Scientist: The target is Immunity protein 50 from Cytophagaceae: MNFDDYYWHDSTLKSINIDRSNPGHNDSIVLEIEWYGTGISKLIFQDVYKAKFDLNFGIIAQESILDAYSTKEDEELYLLATKWTGVFPVHELTCYVINTNSTVGQLKICAKGFTIDDKN

The starting antibody Fv is: VH: QVQLVESGGGLVKPGGSLRLSCAASGFTITNNFMSWVRQAPGKGLEWVGRILNKAVNYTTDYAAPVKGRFTFSRDDSKNTLYLQMSSLKTEDTALYYCTTTDVENDDIDSVKAYWGQGTLVTVSS VL: DIQMTQSPSSLSASVGDRVTITCRASQSIHFILNWYQQKPGKAPKFLIYAASRLAGGVPSRFRGSGSGTDFTLTISSLQPEDFATYYCQQLYVIPFTFGQGTKVEIK

Colleague: Every structure and binding outcome here is a computed prediction, with no experiment behind it.

Scientist: Numbering each chain sequentially, light Phe31 in CDR-L1 lies against the target's Glu73, Asp74 and Tyr78. If you tried F31K, what would you anticipate?

Colleague: Essentially no change in predicted binding, so the start remains the running best. Lysine keeps only the Glu73 contact, and heavy Ile108 leaves Tyr78, while light Tyr92 gains a hydrogen bond to the target's His91 backbone. Positive charge beside an acidic loop may offset the lost packing.

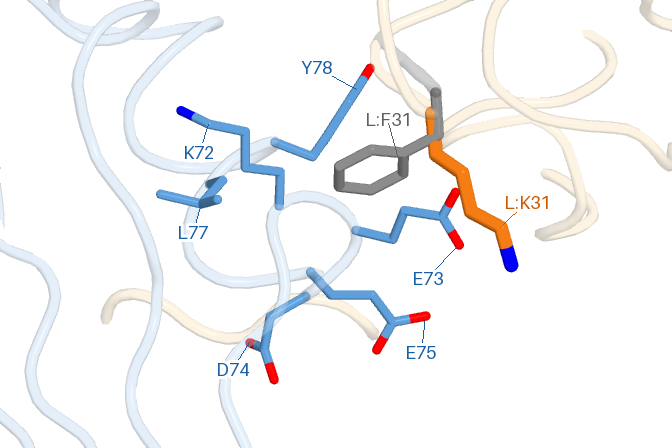
Light F31K near the target's Glu73, Asp74 and Tyr78, with the old side chain gray, the new one orange and target residues blue. Each close-up shows one of several predicted models, with close polar atoms joined by dashes; only those that persist from model to model count as bonds in the text.

Scientist: Light Tyr92, in CDR-L3, rests against the target's His91. Does Y92R cost us anything?

Colleague: Yes, predicted binding drops. Arginine still touches that histidine and hydrogen-bonds to its backbone, so the contacts don't explain the loss. Perhaps a flat ring suits this neighbor better than a flexible, charged chain.

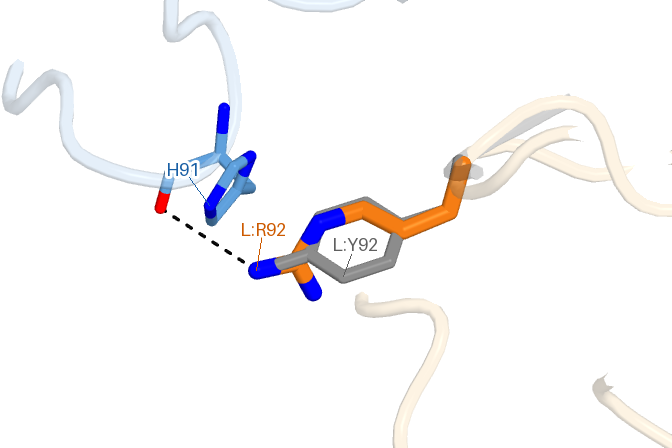
Light Y92R beside the target's His91.

Scientist: What would you expect from heavy N31R/L52F together with light Y92K/I94L? Heavy Asn31 and Leu52 only graze the target's Lys83 and Val87, respectively, while light Tyr92 meets its His91 and light Ile94 its Thr85.

Colleague: Much weaker predicted binding. The prediction gives no reliable arrangement of the complex, so there are no new contacts to read. Lysine at light 92 echoes the unfavorable arginine, but no single edit can be blamed.

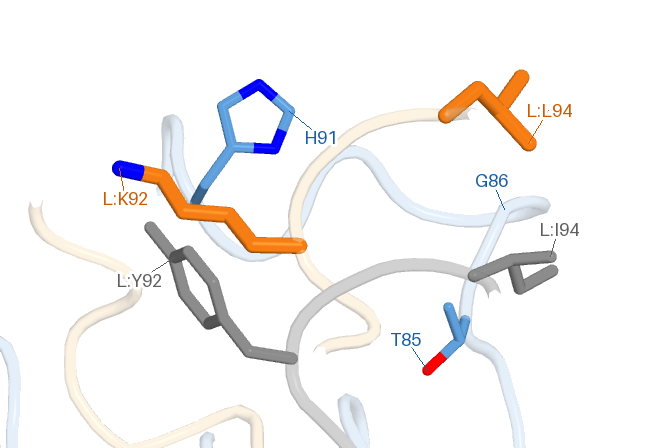
Light Y92K/I94L near the target's Thr85, Gly86 and His91.

Scientist: Heavy Arg50, in CDR-H2, hydrogen-bonds to the target's Thr85 backbone. What is the impact of R50Q?

Colleague: Predicted binding strength decreases. Glutamine keeps that bond and adds another to Thr85, and heavy Phe33 gains contacts. However, light Ile94 leaves Thr85, and heavy Asp106 loses its backbone bond to the target's Lys52 while gaining a salt bridge to Lys83. That rearrangement may outweigh the added bond.

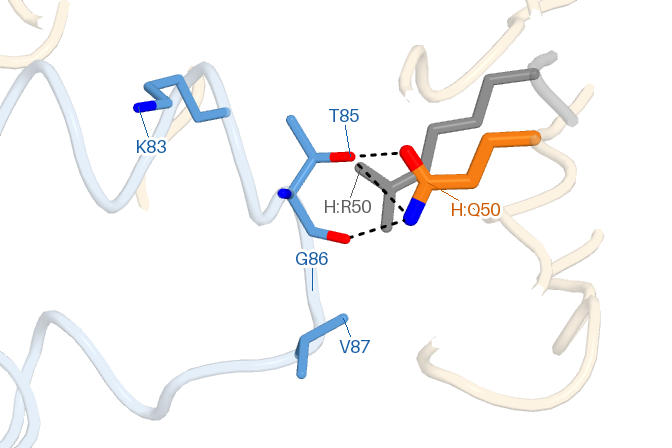
Heavy R50Q near the target's Lys83, Thr85, Gly86 and Val87.

Scientist: Back to light Phe31, against the target's Glu73, Asp74 and Tyr78. Would F31Y tighten or loosen the grip?

Colleague: Loosen it, in the prediction. Tyrosine touches and hydrogen-bonds to Glu73 but gives up the other two. Lysine gave those up without penalty, so lost packing isn't the whole explanation. Tyrosine may simply lack the compensating charge.

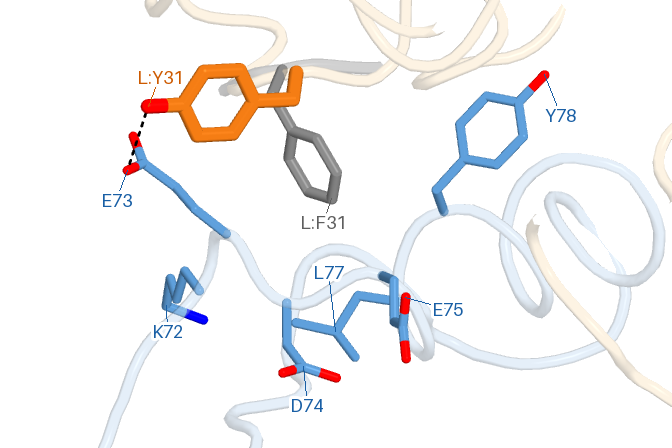
Light F31Y beside the target's Glu73, Asp74 and Tyr78.

Scientist: Heavy Leu52, in CDR-H2, just brushes the target's Val87. What would you anticipate from L52E?

Colleague: A predicted improvement, making this mutant the running best. Glutamate lies against Trp84 and hydrogen-bonds to Thr85. Heavy Arg50 engages Thr85 more fully, and heavy Phe33 moves there from Lys83 and Trp84, although light Ile94 loses its Thr85 contact. A polar group seems to make use of a partner that leucine cannot bond to.

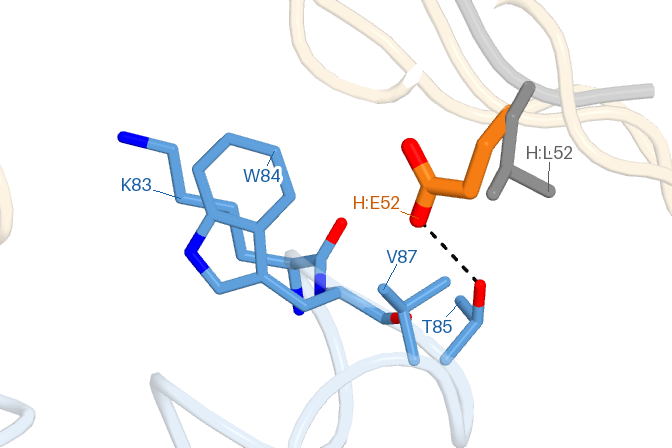
Heavy L52E among the target's Lys83, Trp84, Thr85 and Val87.

Scientist: Light His30, in CDR-L1, leans on the target's Lys72. Does H30Q cost us anything?

Colleague: No cost; predicted binding holds, and the running best stays. Glutamine only skims the target's Lys72 and His91, while heavy Glu52 picks up Val87 and heavy Val111 picks up Tyr78. The Lys72 contact may be minor, or those gains may cover it.

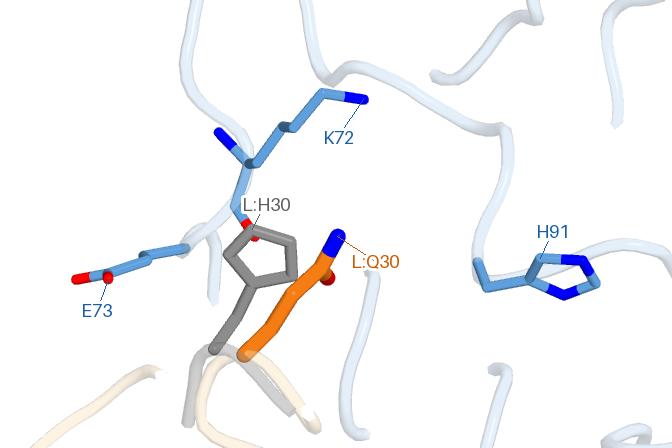
Light H30Q near the target's Lys72, Glu73 and His91.

Scientist: In the running best, light Leu91 of CDR-L3 makes only glancing contact with the target's Ala81 and Thr82. What should L91H do?

Colleague: It is expected to strengthen binding, and this becomes the running best. Histidine hydrogen-bonds to the Ala81 backbone and sits against Thr82 and Thr85. Heavy Thr101 and Val103 also reach Thr82, and the heavy Asn31 backbone bonds to Lys83. A ring that both packs and donates a hydrogen bond seems to suit this polar end of the helix.

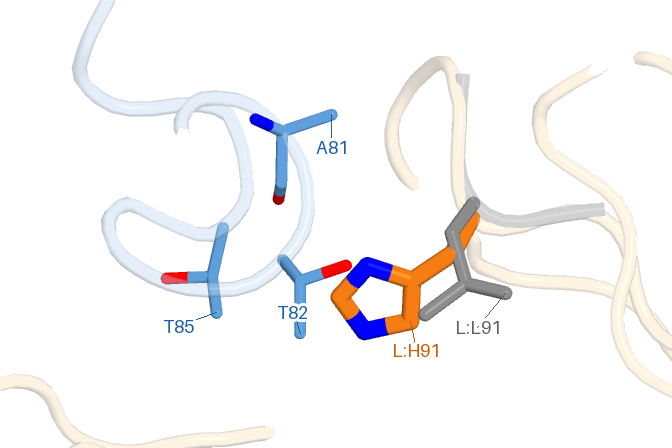
Light L91H beside the target's Ala81, Thr82 and Thr85.

Scientist: Light Asn34, in CDR-L1, hydrogen-bonds to the target's Tyr78. What is the impact of N34G?

Colleague: Predicted binding strength decreases sharply, and the complex can't be placed with confidence. Glycine has no side chain to make that bond. It may also leave a cavity and loosen the light-chain surface that cradles Tyr78.

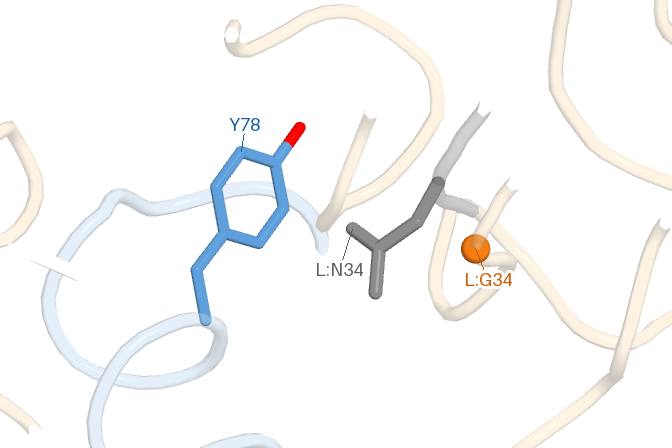
Light N34G beside the target's Tyr78.

Scientist: Heavy Glu52 touches the target's Trp84 and bonds to its Thr85. Would E52H tighten or loosen the grip?

Colleague: Neither, by the prediction, so glutamate stays. Histidine contacts Trp84 and Lys83 and bonds to the Lys83 backbone. Heavy Phe33 shifts back to Lys83, and heavy Arg50 loses its extra Thr85 contacts, while the light His91 backbone gains a bond to Thr85. It looks like an even trade between polar arrangements.

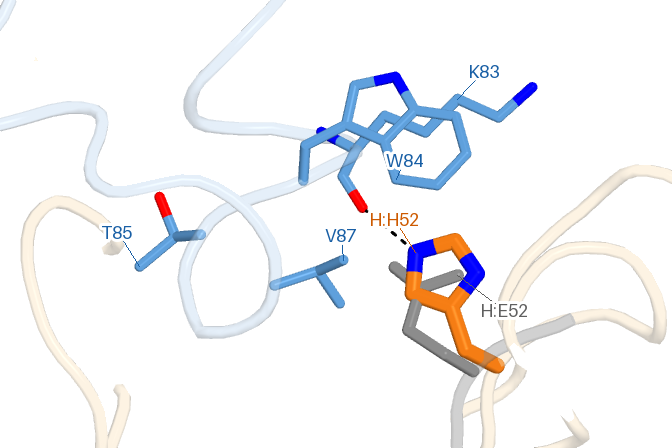
Heavy E52H among the target's Lys83, Trp84, Thr85 and Val87.

Scientist: Light His30 still sits against the target's Lys72. If you tried H30S, what would you anticipate?

Colleague: A decline in predicted binding. Serine trades that packing for a hydrogen bond to the Lys72 backbone, and light Ser67 gains one to Glu73. Since glutamine was tolerated with little contact, size may matter here, but the contacts don't settle it.

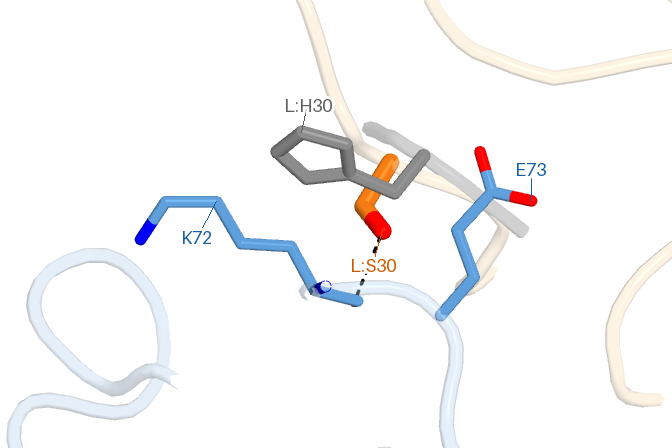
Light H30S near the target's Lys72 and Glu73.

Scientist: Heavy Val56, in CDR-H2, nestles against the target's Trp84 and Val87. Does V56Y cost us anything?

Colleague: Yes, a great deal of predicted binding is lost, and no dependable binding geometry emerges. My inference is that a compact valine fits this hydrophobic patch, whereas tyrosine's ring crowds it.

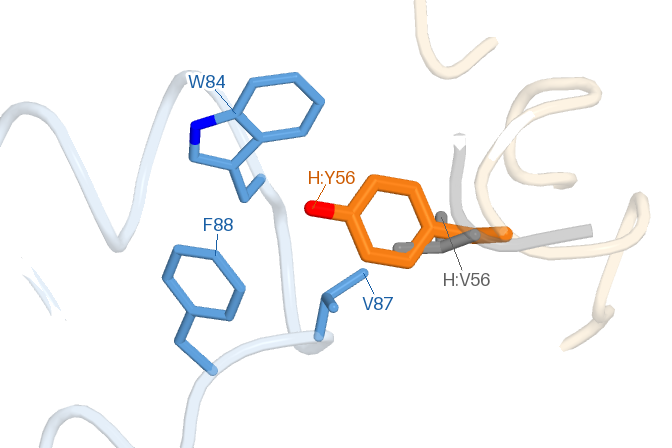
Heavy V56Y near the target's Trp84, Val87 and Phe88.

Scientist: What would you expect from heavy E52H/V103A with light I94L/F96V? Heavy Glu52 meets the target's Trp84 and Thr85, and heavy Val103, in CDR-H3, its Leu79, Thr82 and Lys83. In CDR-L3, light Ile94 now touches Gly86 and light Phe96 touches Thr85.

Colleague: Binding is predicted to strengthen, and this mutant becomes the running best. Heavy His52 bonds to the Lys83 backbone and contacts Trp84 and Val87, and light Leu94 spans Thr85 and Gly86. Heavy Ala103 hardly reaches Leu79, and light Val96 makes no lasting contact, yet light His91 gains Tyr78 and Ala81. Smaller side chains may let the helix settle differently. E52H alone changed little, and the other edits aren't isolated, so credit goes to the combination.

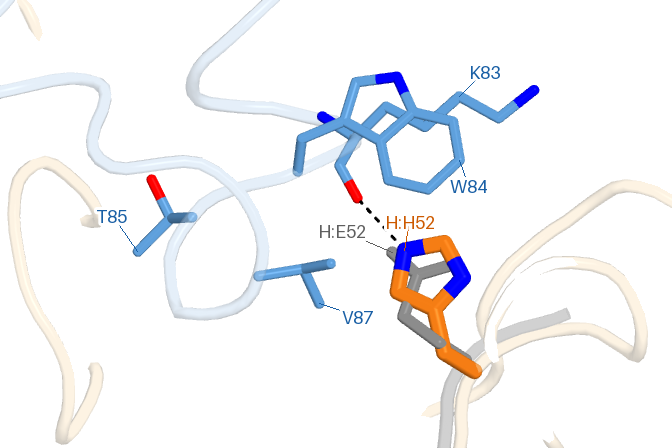
Heavy E52H near the target's Lys83, Trp84, Thr85 and Val87.

Scientist: Light Arg53, in CDR-L2, forms a salt bridge with the target's Glu75. What is the impact of R53Q?

Colleague: Predicted binding strength is about the same, so arginine stays. Glutamine has no persistent contact with the target. The bridge presumably adds little, as is common when water competes for both charges.

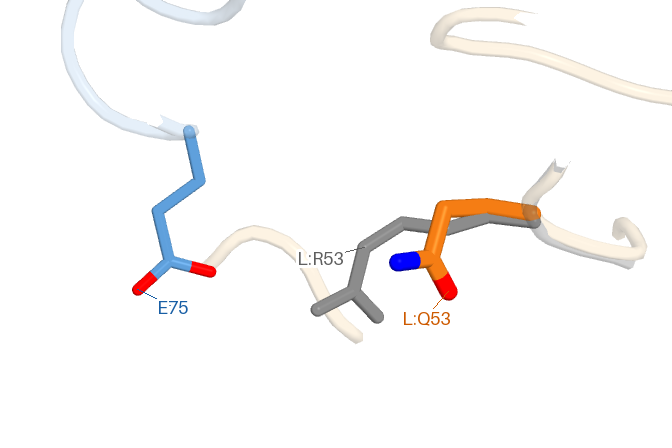
Light R53Q beside the target's Glu75.

Scientist: Light Leu94 covers the target's Thr85 and Gly86. Would L94K tighten or loosen the grip?

Colleague: It is predicted to loosen it, so leucine stays. Lysine keeps Gly86 but loses Thr85, and the heavy Asn31 backbone bond to Lys83 disappears. A branched hydrophobic side chain probably suits this uncharged stretch better than a charge with no partner.

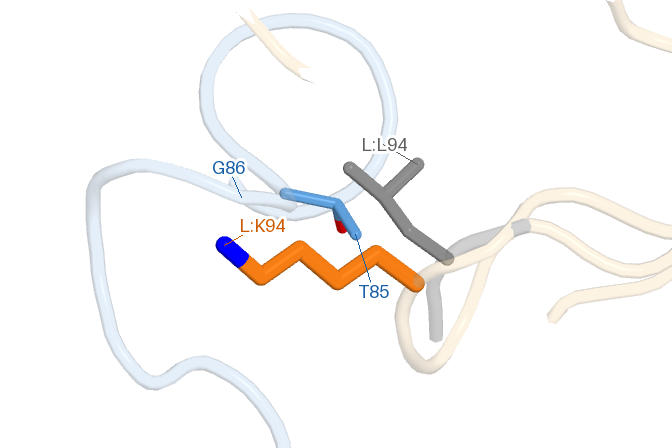
Light L94K beside the target's Thr85 and Gly86.

Scientist: Which design is best overall?

Colleague: The one carrying heavy L52H/V103A and light L91H/I94L/F96V. Its modelled interface is confident, and its predicted binding is far better than the start's: VH: QVQLVESGGGLVKPGGSLRLSCAASGFTITNNFMSWVRQAPGKGLEWVGRIHNKAVNYTTDYAAPVKGRFTFSRDDSKNTLYLQMSSLKTEDTALYYCTTTDAENDDIDSVKAYWGQGTLVTVSS VL: DIQMTQSPSSLSASVGDRVTITCRASQSIHFILNWYQQKPGKAPKFLIYAASRLAGGVPSRFRGSGSGTDFTLTISSLQPEDFATYYCQQHYVLPVTFGQGTKVEIK

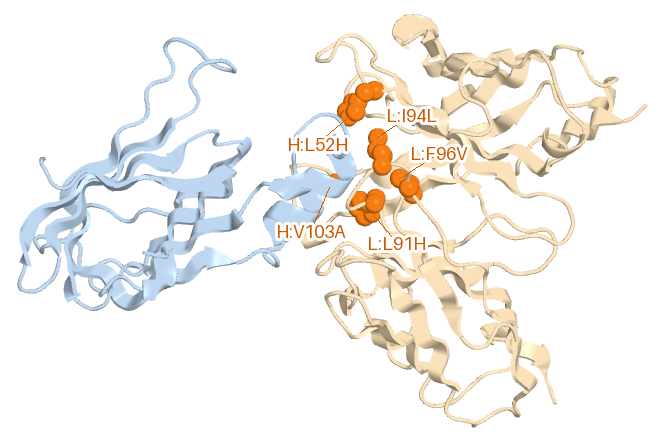
The whole final complex, with the target pale blue, the binder pale orange and side chains that differ from the start as orange spheres.

Scientist: So what does this target want from a binder?

Colleague: The predictions favor enclosing its helix from Glu75 to Trp84 and the loop that follows. The target's Tyr78 is a hub, surrounded by light Phe31, Ile32, Tyr49 and Ala50 and heavy Ile108 and Val111, with light Asn34 supplying a hydrogen bond. Near the helix end, they favor side chains that both pack and hydrogen-bond: histidine at light 91, and histidine or glutamate at heavy 52. They also favor arginine at heavy 50, a compact hydrophobic residue at heavy 56, a ring at light 92 and leucine over lysine at light 94. Smaller residues at heavy 103 and light 96 are supported only in combination.

The modelled results argue most strongly against stripping the side chain from light 34 or putting a bulky ring at heavy 56. They also discourage positive charge at light 92 or 94, serine at light 30 and tyrosine at light 31. An added hydrogen bond is no guarantee of better predicted binding, and the salt bridge from light Arg53 appears dispensable.